# Nanobody variants against Spo0E

The target was sporulation protein Spo0E from Bacillaceae: MKVSKQVKSENMSLLLEIYNLKNHLNELYAKKGPANGEYISFSIKLDLLLKQYMEEKLIMLGDELKEMTKNNSYSAT

The starting nanobody, numbered sequentially along its chain, was: QVQLVESGGGMVQPGGSLRLSCAASGFTVGDAIMSWVRRAPGKGPEWVSTIDSGSGATDYADSVKGRFTISRDNAKNTLYLQMNSLKPEDTALYYCAKTTVTGFGHRLYWGQGTQVTVSS

Predicted structure:
Amino acid sequence: MKVSKQVKSENMSLLLEIYNLKNHLNELYAKKGPANGEYISFSIKLDLLLKQYMEEKLIMLGDELKEMTKNNSYSAT
Amino acid sequence: QVQLVESGGGMVQPGGSLRLSCAASGFTVGDAIMSWVRRAPGKGPEWVSTIDSGSGATDYADSVKGRFTISRDNAKNTLYLQMNSLKPEDTALYYCAKTTVTGFGHRLYWGQGTQVTVSS
């Protein structure tokens, strides 16, 4: 298993935080409903974490694409 | 397509009042859980107030209770925030937010925000 591929693929701390927050939101929804201020506050936090994860993922995929383009470039012509 | 456009912000002295509006399109405000959220300089987003779908039950953050009133006009498809007794700590970019909770997850839609500045 390549260490670099494992490091590139996932921010596991952030994924765990997102997973735990989704579970907490499901509990808040069931107990207090979706119009509750606490539920809305944690929904905001989840939205920000998801945006952070997507942004990090897009940067990582962009870097991987640049490396593939660099490795596939040839000056033999 | 869901669109939310906030307006009515401005500069006001402490103790003054402002009324914010949020024009909605792509959905009916009375069918949605609608919120006001604000972001002060250098801070993360803070929930201000929510009005429930259907019933119109309201809730407020402790910091604004008794000073702010959330309301809606379903005929105009518009959400409002009446802000009275404004304080310098109310200075922020105010966003209108639509919350949708379905079997497919939790979703937030935001407008561009309207700036409220409270200074002497």

All structures and effects on binding described here were computed, not measured at the bench.

## CDR1 and the target's loop

When G30→R was introduced into the nanobody's CDR1, predicted binding was essentially unchanged. Neither glycine nor arginine made a lasting contact with the target, so the added charge apparently had no partner. The starting design remained the parent, the best design so far and the basis for the next mutant.

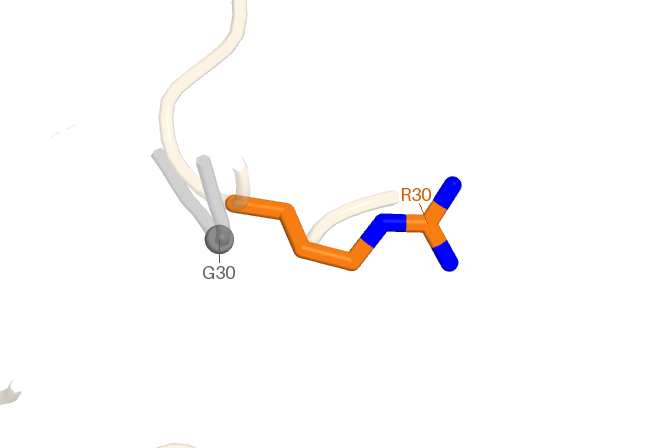
G30→R, with the old residue gray and the new one orange; target residues, blue in close-ups, are too distant to appear here. Throughout, dashed lines are the polar contacts of just the one model drawn; the discussion ignores those that don't recur across predictions.

Predicted affinity following I33→M, with the parent as reference, decreased. In CDR1, I33 had rested against P34 and A35 in a loop of the target, whereas the mutant could not be placed with confidence. A flexible methionine may have been a poor substitute for a compact, branched side chain.

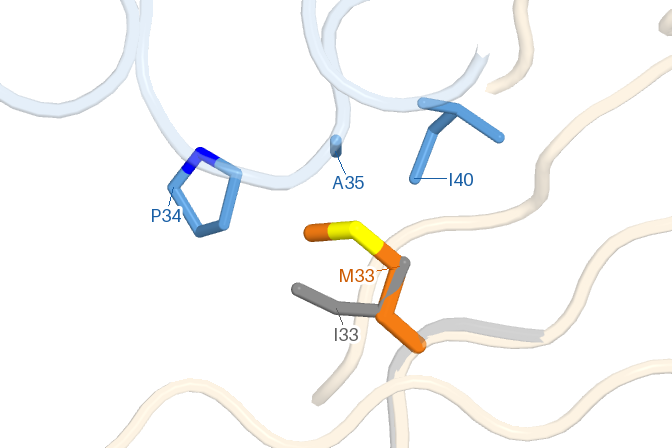
I33→M, laid onto the parent's pose, beside target P34, A35 and I40.

I33→L appeared to impair modelled binding. Leucine preserved the size and hydrophobicity of the residue that had met target P34 and A35, yet no reliable binding mode emerged. This suggested that shape mattered, since leucine branches one carbon farther from the backbone.

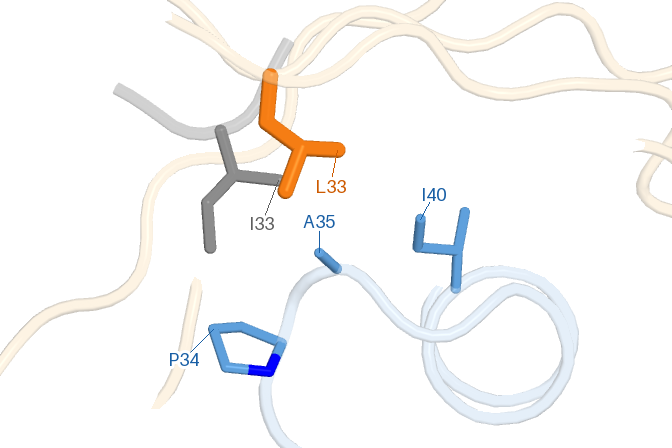
I33→L with target P34, A35 and I40.

The next mutant carried I33→F, and the predicted outcome was a decline. Isoleucine's fit against target P34 and A35 gave way to an uncertain arrangement, perhaps because a broad, flat ring could not occupy the same space.

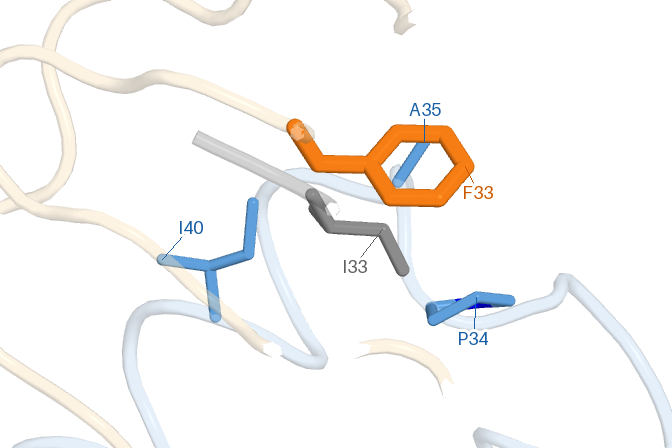
I33→F near target P34, A35 and I40.

Under I33→Y, computed affinity moved downward. The complex was too poorly defined to show whether the ring or its hydroxyl replaced any packing on target P34 and A35. All four replacements lacked isoleucine's β-branch, a plausible common cause, and the parent kept I33.

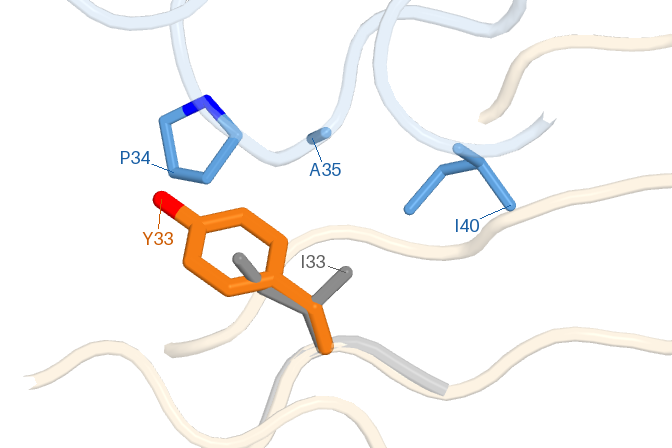
I33→Y, superimposed on the parent's pose, with target P34, A35 and I40.

## The surface from target A35 to D47

With L108→Y in CDR3, the predicted interface was worse than the parent's. Leucine had lain along a target helix, touching S43, I44 and D47, while the mutant had no convincing placement. The larger ring may have been hard to accommodate against that helix.

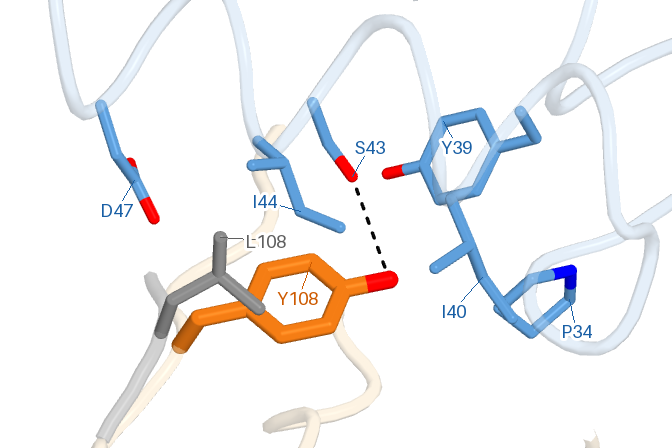
L108→Y among target residues including I40, S43, I44 and D47.

When T99→N was made in CDR3, predicted binding stayed about the same. Asparagine kept threonine's contact with target I40 and added a hydrogen bond to the backbone of target P34. The cost of stripping water from the amide may have cancelled that gain, and the mutation was not kept.

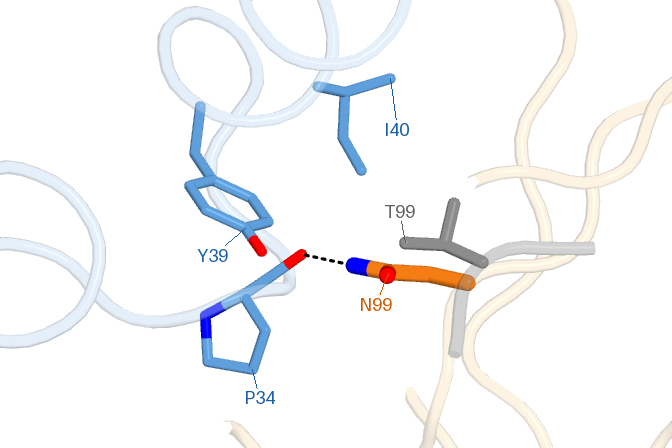
T99→N with target P34, Y39 and I40.

Expected affinity following T50→F in CDR2 fell below the parent's. Threonine had sat against target A35, but the mutant's position was uncertain. A phenyl ring was possibly too bulky so close to the target's loop.

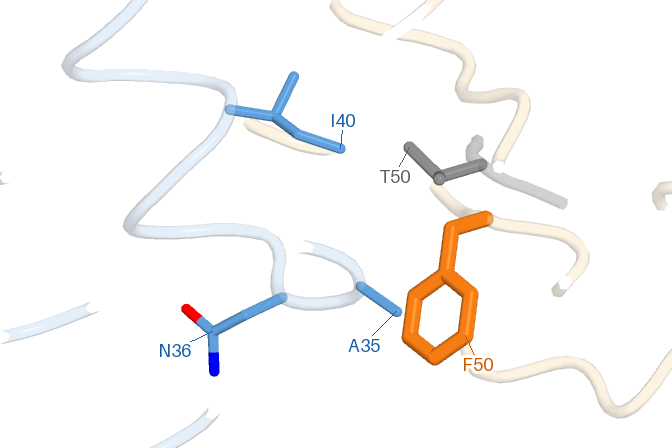
T50→F beside target A35, N36 and I40.

D52→V, also in CDR2, appeared to weaken binding in the prediction. Aspartate had leaned on target A35, and although valine might seem a natural partner for alanine, no dependable complex resulted. The carboxylate may have been helping to shape or solvate CDR2.

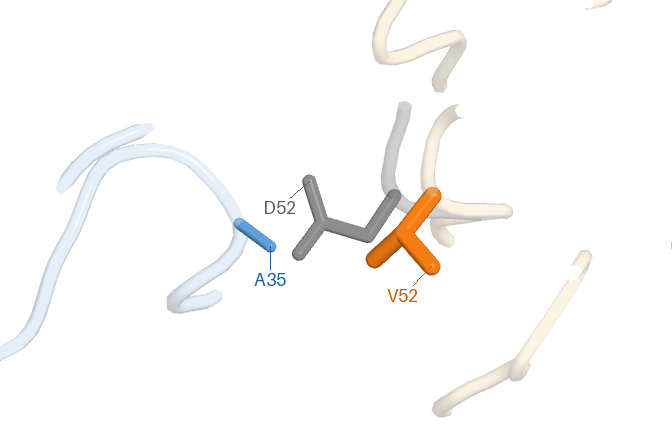
D52→V next to target A35.

The nanobody was then given D52→I, and the computed result was a loss of affinity. The contact with target A35 could no longer be assigned, because the docking was unclear. As with valine, extra hydrophobic surface seemed unable to replace what aspartate supplied.

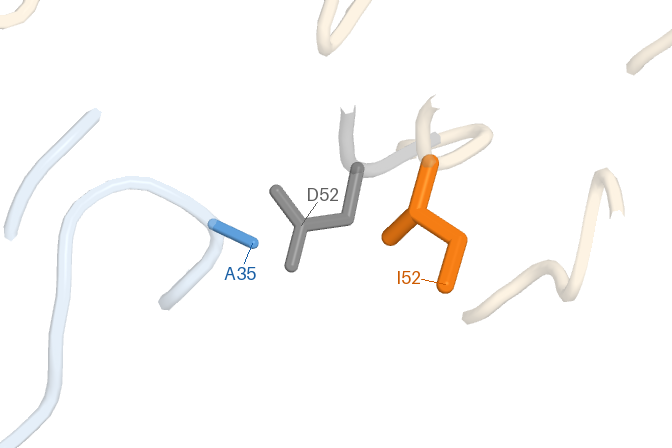
D52→I next to target A35.

Under S35→L in CDR1, predicted affinity dropped. Serine had only grazed target I40, and leucine gave no trustworthy model of a closer contact. This position usually lies tucked among neighbouring nanobody side chains, so added bulk may have disturbed the binding face.

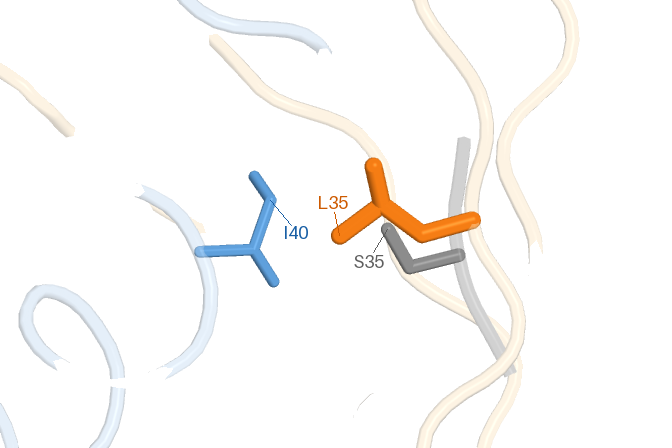
S35→L with target I40.

For L108→D, the modelled interface was poorer than the parent's. Leucine's contacts with target S43, I44 and D47 gave way to an ill-defined complex. Aspartate offered little nonpolar surface to target I44 and may have been repelled by target D47. Taken with the tyrosine mutant, this suggested a preference for a medium-sized aliphatic residue, and the parent was still the starting design.

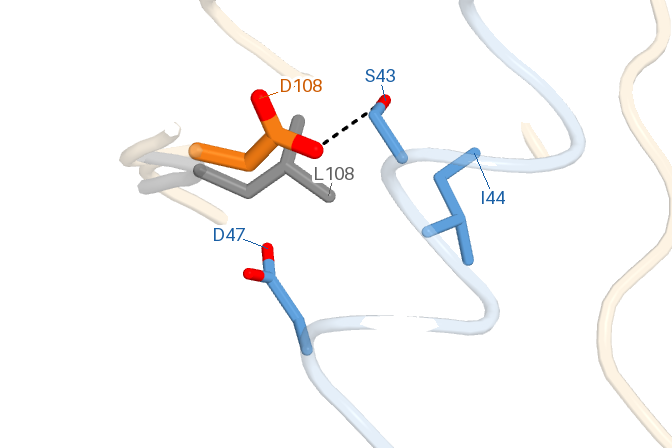
L108→D opposite target S43, I44 and D47.

## The periphery and CDR2

When T102→D was introduced into CDR3, predicted binding improved. Neither threonine nor aspartate touched the target consistently, so the contacts did not explain the gain. An effect on loop conformation or longer-range electrostatics was possible. This mutant became the parent.

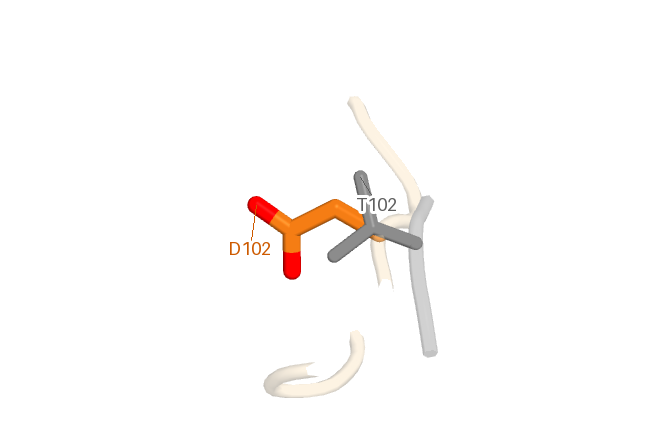
T102→D, with no target residue near enough to be drawn.

Computed affinity following G30→R, now with the D102 parent as reference, was maintained. Both residues again lacked a stable contact with the target, consistent with a position outside the interface. Glycine stayed.

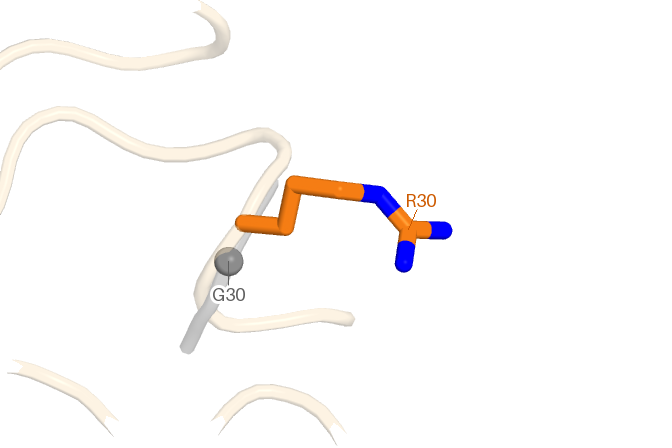
G30→R, with no target residue within drawing range.

D52→T appeared to impair predicted binding. Where aspartate had met target A35, threonine left the nanobody without a well-defined placement. Being small and polar was apparently not enough; the missing charge or the β-branch shared with valine and isoleucine could have been responsible.

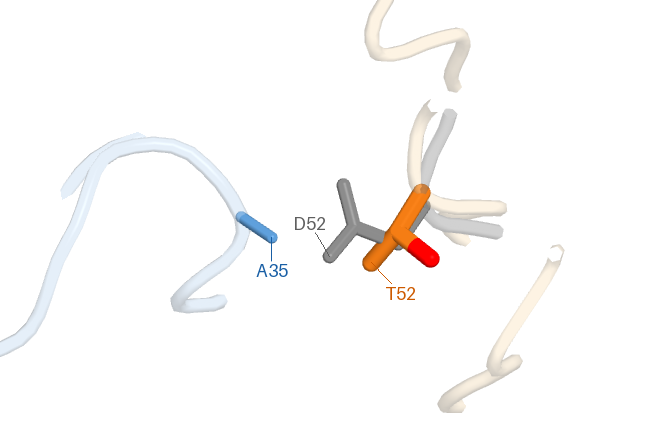
D52→T beside target A35.

T50→F was made in the D102 parent, and the predicted outcome was weaker binding. This time the ring could be located, reaching target N36 and I40 as well as threonine's partner A35. However, the nanobody's T99 lost its contact with target I40. The ring seemed to win its contacts by crowding a neighbour, and T50 was retained.

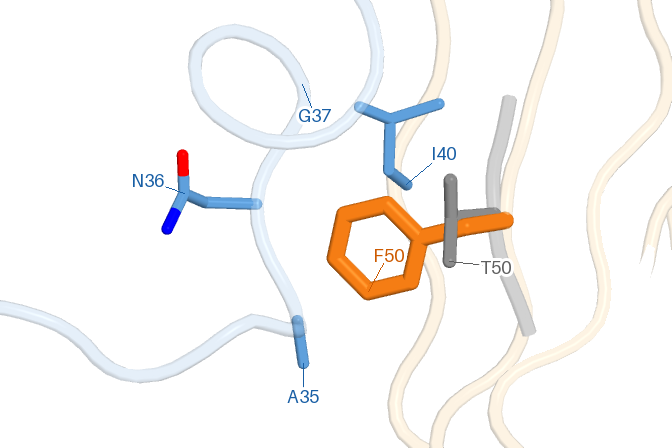
T50→F with target A35, N36, G37 and I40.

## CDR3 at the helices, CDR2 at the loop

Under H106→P in CDR3, predicted affinity moved upward. In the parent, histidine had touched target L25, Y29 and Y39 and formed hydrogen bonds to target N26 and Y39. Proline gave up those bonds and the Y29 contact, settling against target L25, Y39, S43 and L46. Elsewhere, the nanobody's D59 gained a hydrogen bond to the backbone of target G37, and its L108 traded target D47 for S43, a contact also seen in the starting design.

Proline's compact ring probably suited this largely hydrophobic patch, and its restricted backbone may have steadied CDR3. The mutation was carried forward alongside D102.

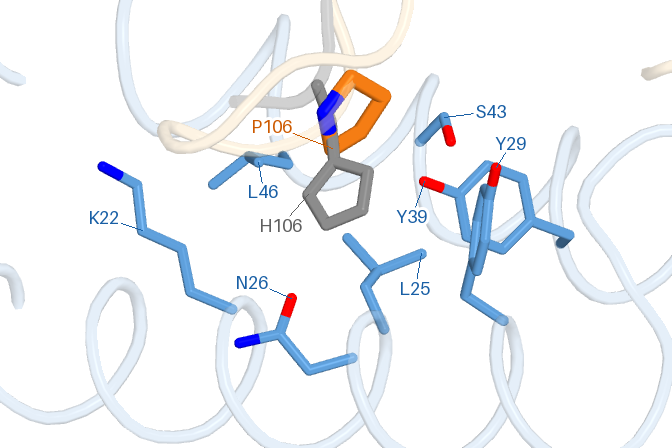
H106→P among target residues including L25, N26, Y29, Y39, S43 and L46.

With T99→L, the computed interface was better than the parent's. Threonine had reached only target I40, whereas leucine lay against both Y39 and I40. Since asparagine had brought no benefit in an earlier parent despite its hydrogen bond, covering these two side chains with nonpolar surface seemed the more useful role. L99 joined the parent.

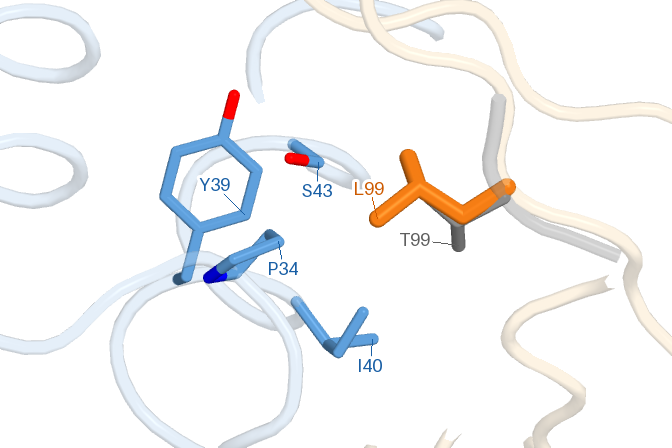
T99→L with target P34, Y39, I40 and S43.

When D52→Y was introduced, predicted binding was greatly weakened. The nanobody adopted a different pose, with tyrosine against target D47 and K51 on the helix, far from aspartate's former partner A35. The ring probably could not fit beside the target's loop in the original orientation. Like the other replacements here it also removed the carboxylate, and it was not kept.

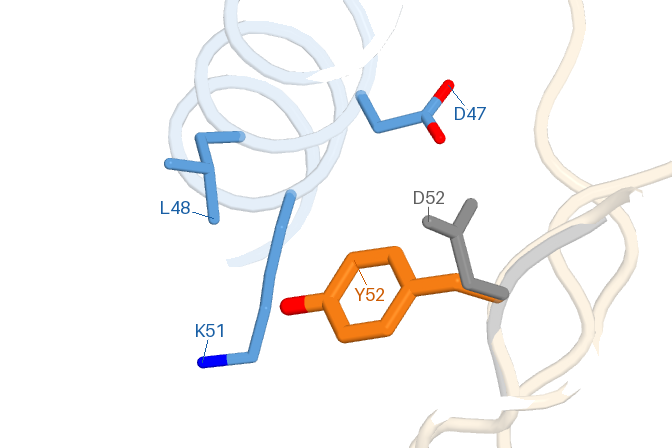
D52→Y, with the parent laid onto the mutant's pose, near target D47, L48 and K51.

## The whole interface

The best design overall carried T99→L + T102→D + H106→P: QVQLVESGGGMVQPGGSLRLSCAASGFTVGDAIMSWVRRAPGKGPEWVSTIDSGSGATDYADSVKGRFTISRDNAKNTLYLQMNSLKPEDTALYYCAKLTVDGFGPRLYWGQGTQVTVSS

It was predicted to bind far better than the starting nanobody, although confidence in its modelled interface was only moderate.

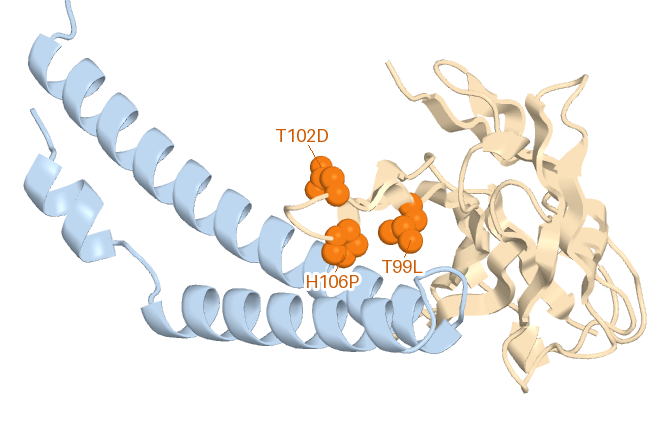
The final complex, with the target pale blue, the nanobody pale orange and the side chains from T99→L + T102→D + H106→P as orange spheres.

The predictions favored a binder that covered the target's helices with closely fitting nonpolar side chains. In CDR3, L99 met target Y39 and I40, V101 met Y29 and Y39, P106 occupied the patch around L25 and L46, and L108 met S43 and I44. The nanobody's framework extended this surface, with V37, P45 and W110 around target I44, and W47 against target G37 and I40. Hydrogen bonds ran from its D59 to the backbone of target G37, from its F104 backbone to target K22, and from its W110 to target D47. Of these binder positions, only 99, 106 and 108 were tested by mutation.

Near the target's loop, the predictions favored keeping the nanobody's modestly sized residues: β-branched isoleucine at 33, serine at 35, threonine at 50 and aspartate at 52. Away from direct contact, they preferred aspartate to threonine at 102 and were indifferent to arginine at 30. They argued against aromatic rings at 33, 50, 52 and 108, added bulk at 35, and a negative charge at 108 facing target D47.